Designing an antibody Fv against a DUF4258 domain-containing protein

The target was a DUF4258 domain-containing protein, or possibly one domain of it.

Target sequence: MVIMSIILKITKHADDKRRLEGISINQIKTAIKRGSIIKQTDGYLAHYSYIKVAYKKIGKGVYKIKTVFVD

The site lay mainly on strands bearing S36, I38, L45, H47, Y48, K52, F69 and V70, along with the loop residues S49 and Y50 and the acidic D71 at the chain's end. The binder was an antibody Fv, whose residues are marked VH or VL and numbered sequentially along each chain. Unmarked residues belong to the target.

Starting design: VH: QVQLVQSGAEVKKPGESVKVSCKASGYTFTSYSLHWVRQAPGQGLEWMGWIFPEFDIKQYNEKFKGRVTITADKSTSTAYMELSSLRSEDTAVYYCARTQRGLKYWGQGTTVTVSS VL: DIQMTQSPSSLSASVGDRVTITCKASQNIDNGAAWYQQKPGKAPKLLISSVNNLQSGVPSRFSGSGSGTDFTLTISSLQPEDFATYFCQQRLIKPGTFGQGTKVEIK

This is the structural model for those sequences.
Amino acid sequence: MVIMSIILKITKHADDKRRLEGISINQIKTAIKRGSIIKQTDGYLAHYSYIKVAYKKIGKGVYKIKTVFVD
Amino acid sequence: QVQLVQSGAEVKKPGESVKVSCKASGYTFTSYSLHWVRQAPGQGLEWMGWIFPEFDIKQYNEKFKGRVTITADKSTSTAYMELSSLRSEDTAVYYCARTQRGLKYWGQGTTVTVSS
Amino acid sequence: DIQMTQSPSSLSASVGDRVTITCKASQNIDNGAAWYQQKPGKAPKLLISSVNNLQSGVPSRFSGSGSGTDFTLTISSLQPEDFATYFCQQRLIKPGTFGQGTKVEIK
């Protein structure tokens, strides 16, 4: 499935971390749409493969990416 | 060099709790997930849960029904796994492991024996 | 939960033999397979991540292949030090389940 229809609002922190770990925007989108989703106190954590994405929903199809890390 | 050093062996009775420590060194403790995996005698590997210390993000295997608590002390670079209401089937070697696209670095293991 | 079924559960082989261990996931895990080696009394050692990404320091006789639901660990020429138990793990979604293990015994 191509997951290109959602919009990511990526914080500077998250963008720095994803670049450091070599994680693409498409991998972040895939994790949100296809991963295991865990509700957190103030958002969600998506897990897909070795990628974890902490995010909030801020609109229909719009996601604020708080951080990204490798597992 | 990345090292995970675990606390020593424990002998417990049914109904008690055990808390195993895992002290990390050689890397930035808060930047990687730390997992707990156990292995009963002669058995395979069983994932118990994980923690990401930077944000205290954690998840547990539902098999344990709330008996597992995983914590981290960032000031000492130490993670803890506590298992409560121990049963004889909890006899196992308990490992902590740090991820890097898989469980790349493992502690030496902590043997927990639960017997009456 | 995603089940990981390894086969065979054990095997015996001679030094120099080609050894193949398979792992089948109960549902599609894309490329989310990892392989571990464990020797008696020791912690597991990561051999291969993401199906076919050989870890640093792991001999080139080890290789991995597959995608989707079917995955294979191959040892091209078995050595005496390869006597161990091998585990697959799916890492696509939680819980990251392990296969039951395959014990490799050297004749």
């Amino acid at each position: 499935m191509v997951i290109m229809s959602i919009i990511l609002k990526i914080t500077k922190h998250a963008d720095d971390k994803r670049r450091l770990e070599g994680i693409s925007i498409n991998q972040i989108k895939t994790a949100i749409k296809r991963g295991s989703i865990i509700k957190q106190t103030d958002g969600y954590l998506a897990h897909y493969s070795y990628i974890k994405v902490a995010y909030k929903k801020i609109g229909k199809g719009v996601y604020k990416i708080k951080t990204v890390f490798v597992d | 060099q990345v090292q995970l050093v675990q606390s020593g062996a424990e002998v417990k009775k049914p109904g008690e709790s055990v808390k195993v420590s895992c002290k990390a060194s050689g890397y930035t403790f808060t930047s990687y997930s730390l997992h707990w995996v156990r292995q009963a005698p002669g058995q395979g590997l069983e994932w118990m849960g994980w923690i990401f210390p930077e944000f205290d993000i954690k998840q547990y295997n539902e098999k344990f029904k709330g008996r597992v608590t995983i914590t981290a002390d960032k000031s000492t670079s130490t993670a803890y796994m506590e298992l409560s209401s121990l049963r004889s089937e909890d006899t196992a070697v308990y490992y902590c492991a740090r991820t890097q696209r898989g469980l790349k670095y493992w502690g030496q293991g902590t043997t927990v024996t639960v017997s009456s | 939960d995603i089940q990981m079924t390894q086969s065979p559960s054990s095997l015996s082989a001679s030094v120099g033999d080609r050894v193949t261990i398979t792992c089948k996931a109960s549902q599609n895990i894309d490329n989310g397979a990892a392989w571990y080696q464990q020797k008696p009394g020791k912690a597991p050692k990561l051999l291969i991540s993401s199906v076919n990404n050989l870890q640093s320091g792991v001999p080139s006789r080890f290789s991995g292949s597959g995608s989707g639901t079917d995955f294979t660990l191959t040892i091209s020429s078995l050595q005496p030090e390869d006597f161990a138990t091998y585990f697959c793990q799916q890492r696509l979604i939680k819980p990251g389940t392990f296969g039951q293990g395959t014990k490799v015994e050297i004749k």

All structures and outcomes here were computed, and none was checked by experiment. Each variant was made from, and compared with, the best design so far, called the parent sequence.

The first variant combined VH H35K with VL S50G. The histidine had hydrogen-bonded to D71, while the serine only grazed Y50. Predicted binding was essentially unchanged. The variant could not be placed reliably on the target, so whether the lysine paired with D71 remained unknown.

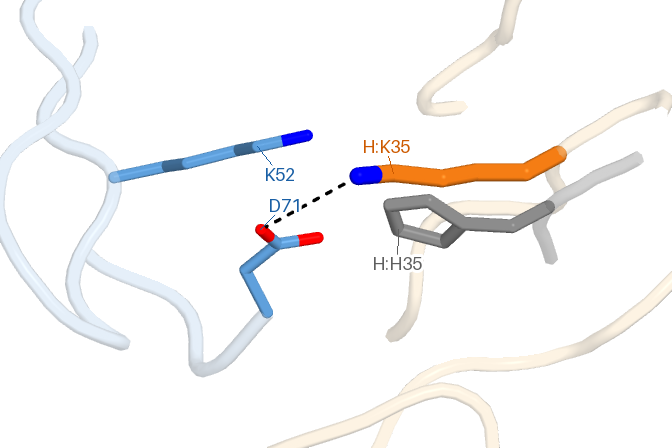
VH H35K near target K52 and D71, with the old side chain gray, the new one orange and target residues blue. The close-ups each come from a single predicted structure, whose polar contacts are dashed; a bond that most other predictions lack is treated as absent in the text.

VL I93T put a smaller, polar residue in place of a CDR-L3 isoleucine that rested against S36. It matched the parent sequence in silico. Its pose was uncertain, but the result suggested that this contact did not strictly require isoleucine.

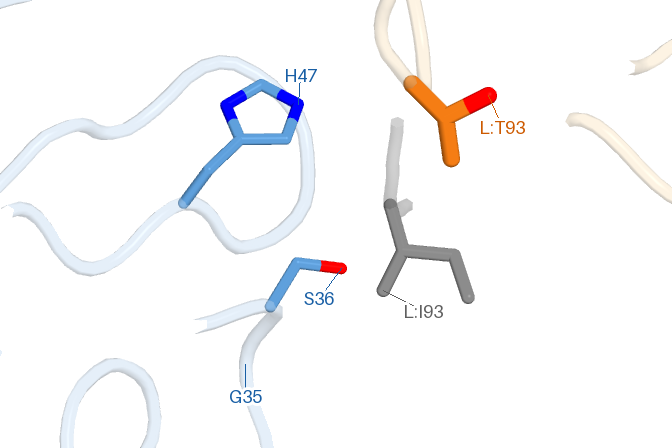
VL I93T with target G35, S36 and H47.

VH R101Y and VL D30N came next, replacing a CDR-H3 arginine that lay against Y50 and a CDR-L1 aspartate hydrogen-bonded to Y48. The pair made little difference to predicted binding. No dependable pose emerged, though the two charges appeared dispensable when removed together.

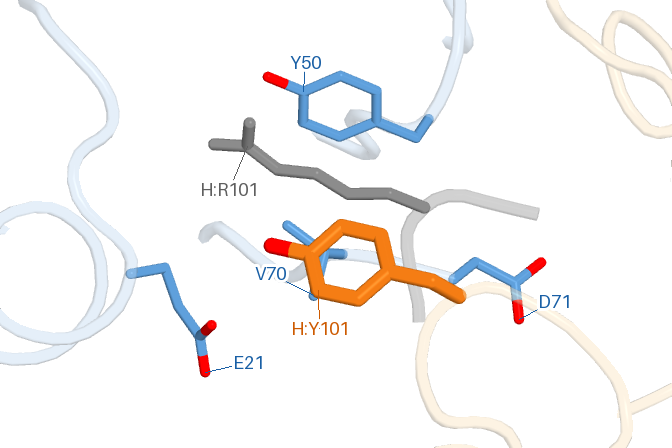
VH R101Y with target E21, Y50, V70 and D71.

VL D30G removed the side chain that hydrogen-bonded to Y48 altogether. This variant performed on a par with the parent sequence in silico. Although its geometry was unresolved, the bond probably contributed little, as is common where water competes for polar groups.

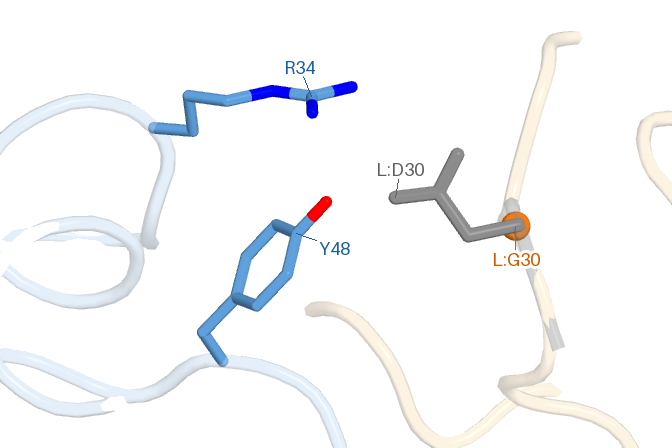
VL D30G, laid onto the earlier design's pose, with target R34 and Y48.

In CDR-H2, VH Q59Y exchanged a glutamine that leaned on I38 for an aromatic residue. The replacement was predicted to weaken binding. A rigid ring may have fitted less easily than the flexible glutamine, but there was no trustworthy pose to confirm this.

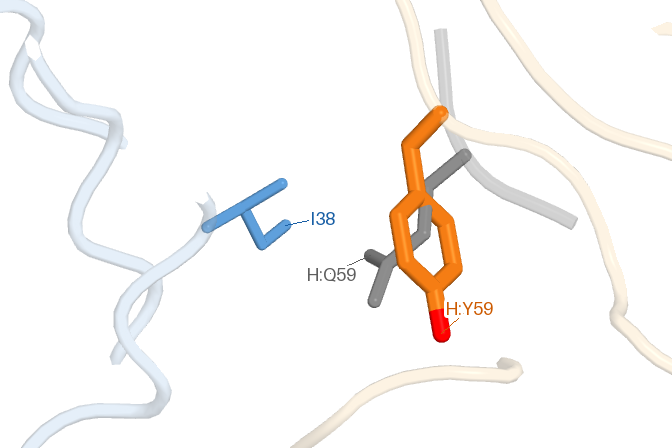
VH Q59Y beside target I38.

VH R101Y returned, now paired with VL R91L. VH R101 had touched Y50, while VL R91 formed a salt bridge with D71, a hydrogen bond to its backbone and a backbone hydrogen bond with H47. Predicted binding held about level. The tyrosine covered Y50 and V70, and the leucine only brushed H47, S49 and Y50. Elsewhere, VL K94 lost its own salt bridge to D71, and VH K58 gained a backbone hydrogen bond with Q40. The new contacts may have offset the lost ones.

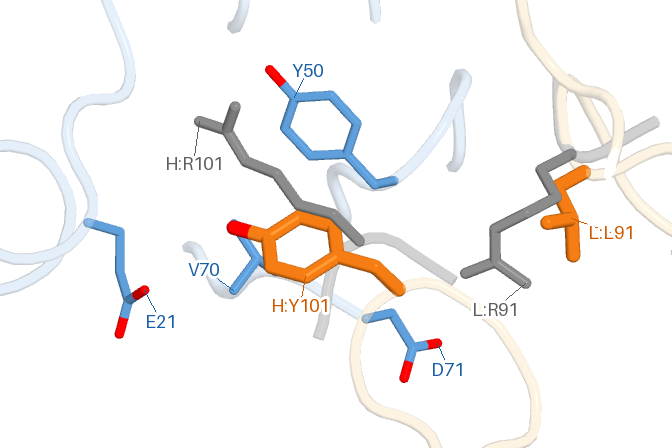
VH R101Y/VL R91L with target E21, Y50, V70 and D71.

VL S50N enlarged the CDR-L2 serine that skimmed Y50. In silico, the variant neither outperformed nor underperformed the parent sequence. The asparagine made only glancing contact with S49 and Y50, so the position was probably too peripheral to matter much.

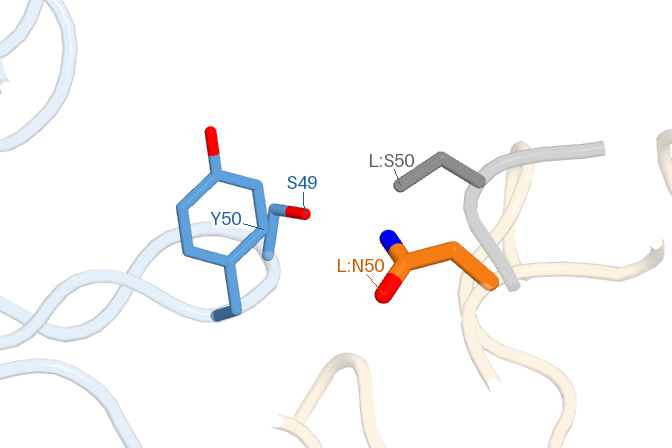
VL S50N with target S49 and Y50.

VL L92W replaced a leucine that nestled against Y48 and S49 and shared a backbone-to-backbone hydrogen bond with S49. No appreciable change in binding was predicted. The tryptophan still lay on S49, but its backbone hydrogen bond was with H47, and both the Y48 contact and the VL K94 salt bridge to D71 disappeared. The extra bulk seemed to rearrange the contacts without improving them.

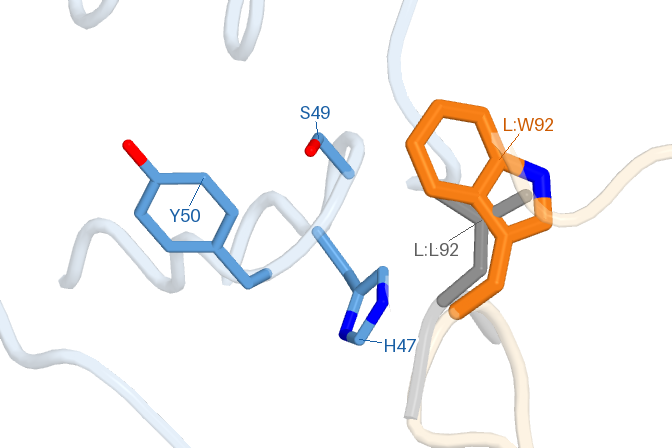
VL L92W with target H47, S49 and Y50, the old binder laid onto the new pose.

VH T99K introduced a positive charge where a CDR-H3 threonine sat against D71. It underperformed in silico. The model could not settle on a pose, but the long lysine may have needed more room than was available, despite its complementary charge.

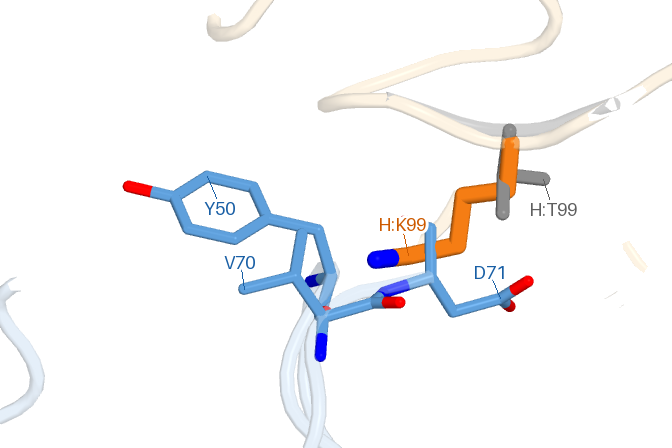
VH T99K, laid onto the earlier design's pose, with target Y50, V70 and D71.

VH T99I/VL S50V made two residues hydrophobic, the threonine against D71 and the serine at the edge of Y50. Weaker binding was predicted, and the pose was again doubtful. Neither replacement was tried alone, although the earlier results pointed toward the threonine, whose small size and hydroxyl plausibly suited the neighboring carboxylate.

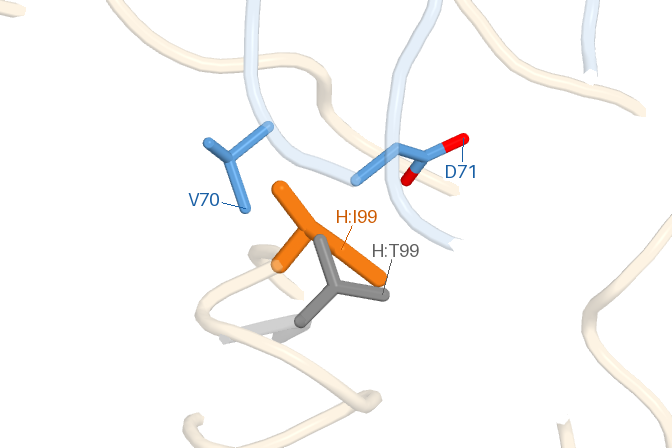
VH T99I with target V70 and D71.

In CDR-H1, VH S33F replaced a serine hydrogen-bonded to D71. This variant outperformed the parent sequence in silico by a wide margin and took its place. The phenylalanine packed against K52, F69, V70 and D71. Around it, VH W50 left F69 and picked up I38, while VH F55 gained contact with F69. VL K94 lost its salt bridge to D71 but also its close approach to the like-charged K52. The ring probably filled space that serine had left open, burying enough nonpolar surface to outweigh the lost polar bonds.

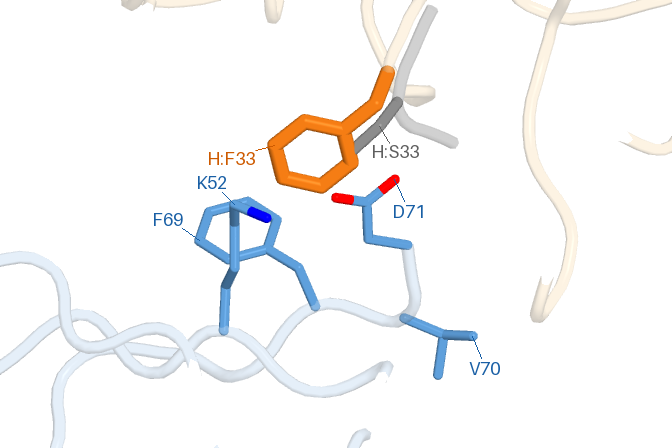
VH S33F with target K52, F69, V70 and D71.

VH F52Y/R101K made two conservative replacements. The phenylalanine had rested on F69, and the arginine by now touched Y50 and V70 and hydrogen-bonded to the backbone of E21. Together they were predicted to strengthen binding, and both were carried forward. The tyrosine kept the F69 contact and the lysine stayed on Y50 and V70, while the E21 bond and the contact between VH W50 and I38 were lost. These contacts did not explain the gain, and neither replacement could be credited alone.

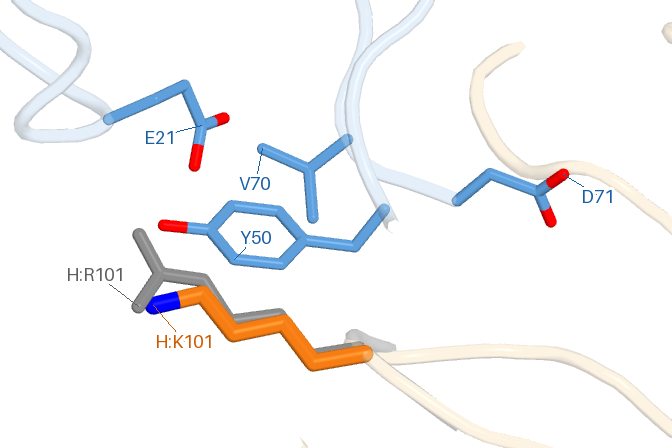
VH R101K with target E21, Y50, V70 and D71.

VH K101S then shortened the lysine lying across Y50 and V70. Predicted binding weakened sharply, and no reliable pose was found. Arginine, lysine and, in paired replacements, tyrosine had all been accommodated here. The position therefore probably needed a side chain large enough to cover this patch more than it needed a charge.

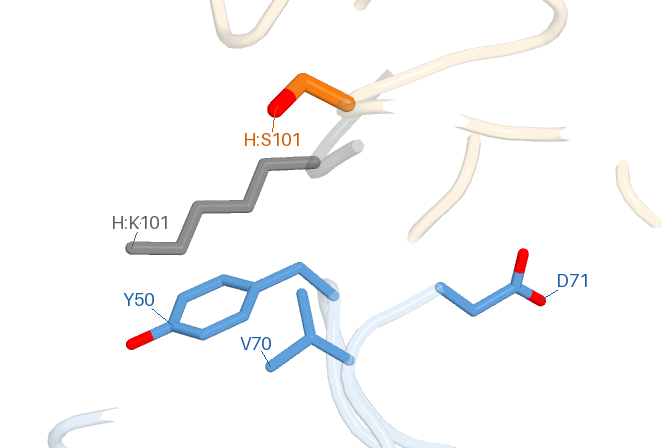
VH K101S with target Y50, V70 and D71.

VL K94H replaced a CDR-L3 lysine that by this stage made only faint contact with S36 and H47. The variant outperformed in silico and became the parent sequence. The histidine packed against H47, hydrogen-bonded to K52 and formed a backbone hydrogen bond with S36. A mostly neutral imidazole can accept a hydrogen bond from lysine, which likely made it a better neighbor for K52 than another positive charge.

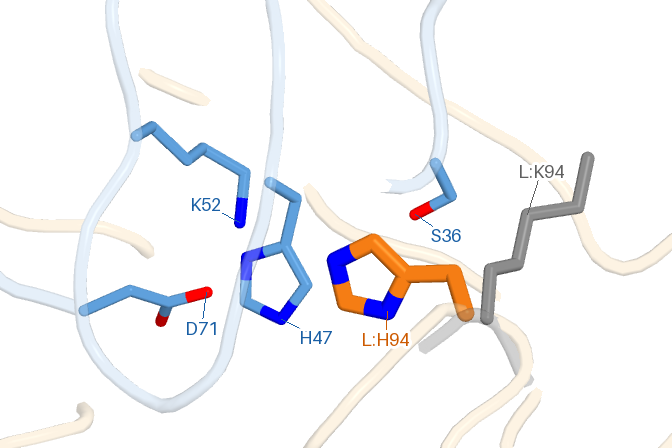
VL K94H with target S36, H47, K52 and D71.

VH Q100Y altered a CDR-H3 glutamine with no lasting target contact. Predicted binding stayed much the same, and the replacement was not kept. The tyrosine hydrogen-bonded to E21 and touched V70, and VH K101 gained a backbone-to-backbone hydrogen bond with D71. Why these added contacts brought no benefit was unclear.

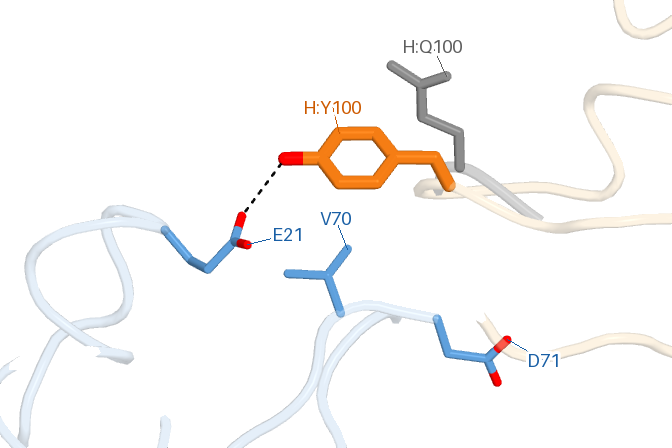
VH Q100Y with target E21, V70 and D71.

The best design overall carried VH S33F/F52Y/R101K and VL K94H. It far outperformed the starting design in silico, and its interface was modelled with confidence.

Final design: VH: QVQLVQSGAEVKKPGESVKVSCKASGYTFTSYFLHWVRQAPGQGLEWMGWIYPEFDIKQYNEKFKGRVTITADKSTSTAYMELSSLRSEDTAVYYCARTQKGLKYWGQGTTVTVSS VL: DIQMTQSPSSLSASVGDRVTITCKASQNIDNGAAWYQQKPGKAPKLLISSVNNLQSGVPSRFSGSGSGTDFTLTISSLQPEDFATYFCQQRLIHPGTFGQGTKVEIK

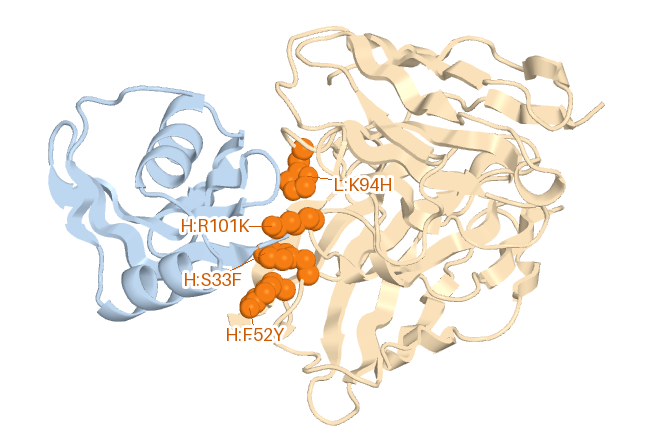
The final complex, with the target pale blue, the binder pale orange and side chains differing from the start as orange spheres.

Above all, the predictions favored an aromatic ring at VH 33 against K52, F69, V70 and D71, flanked by VH Y52 and F55 on F69 and VH W50 on L45 and K52. They also favored a large side chain at VH 101 over Y50 and V70, a small polar threonine at VH 99 beside D71, and histidine at VL 94 to pair with K52. VH H35 and VL R91 further engaged D71, and VL L92 held Y48 and S49, though variants replacing them fared about as well. VL 30, 50 and 93 also seemed tolerant. The changes to avoid, on these predictions, were shrinking VH 101 to serine, putting tyrosine at VH 59 beside I38, and putting lysine, or probably isoleucine, at VH 99.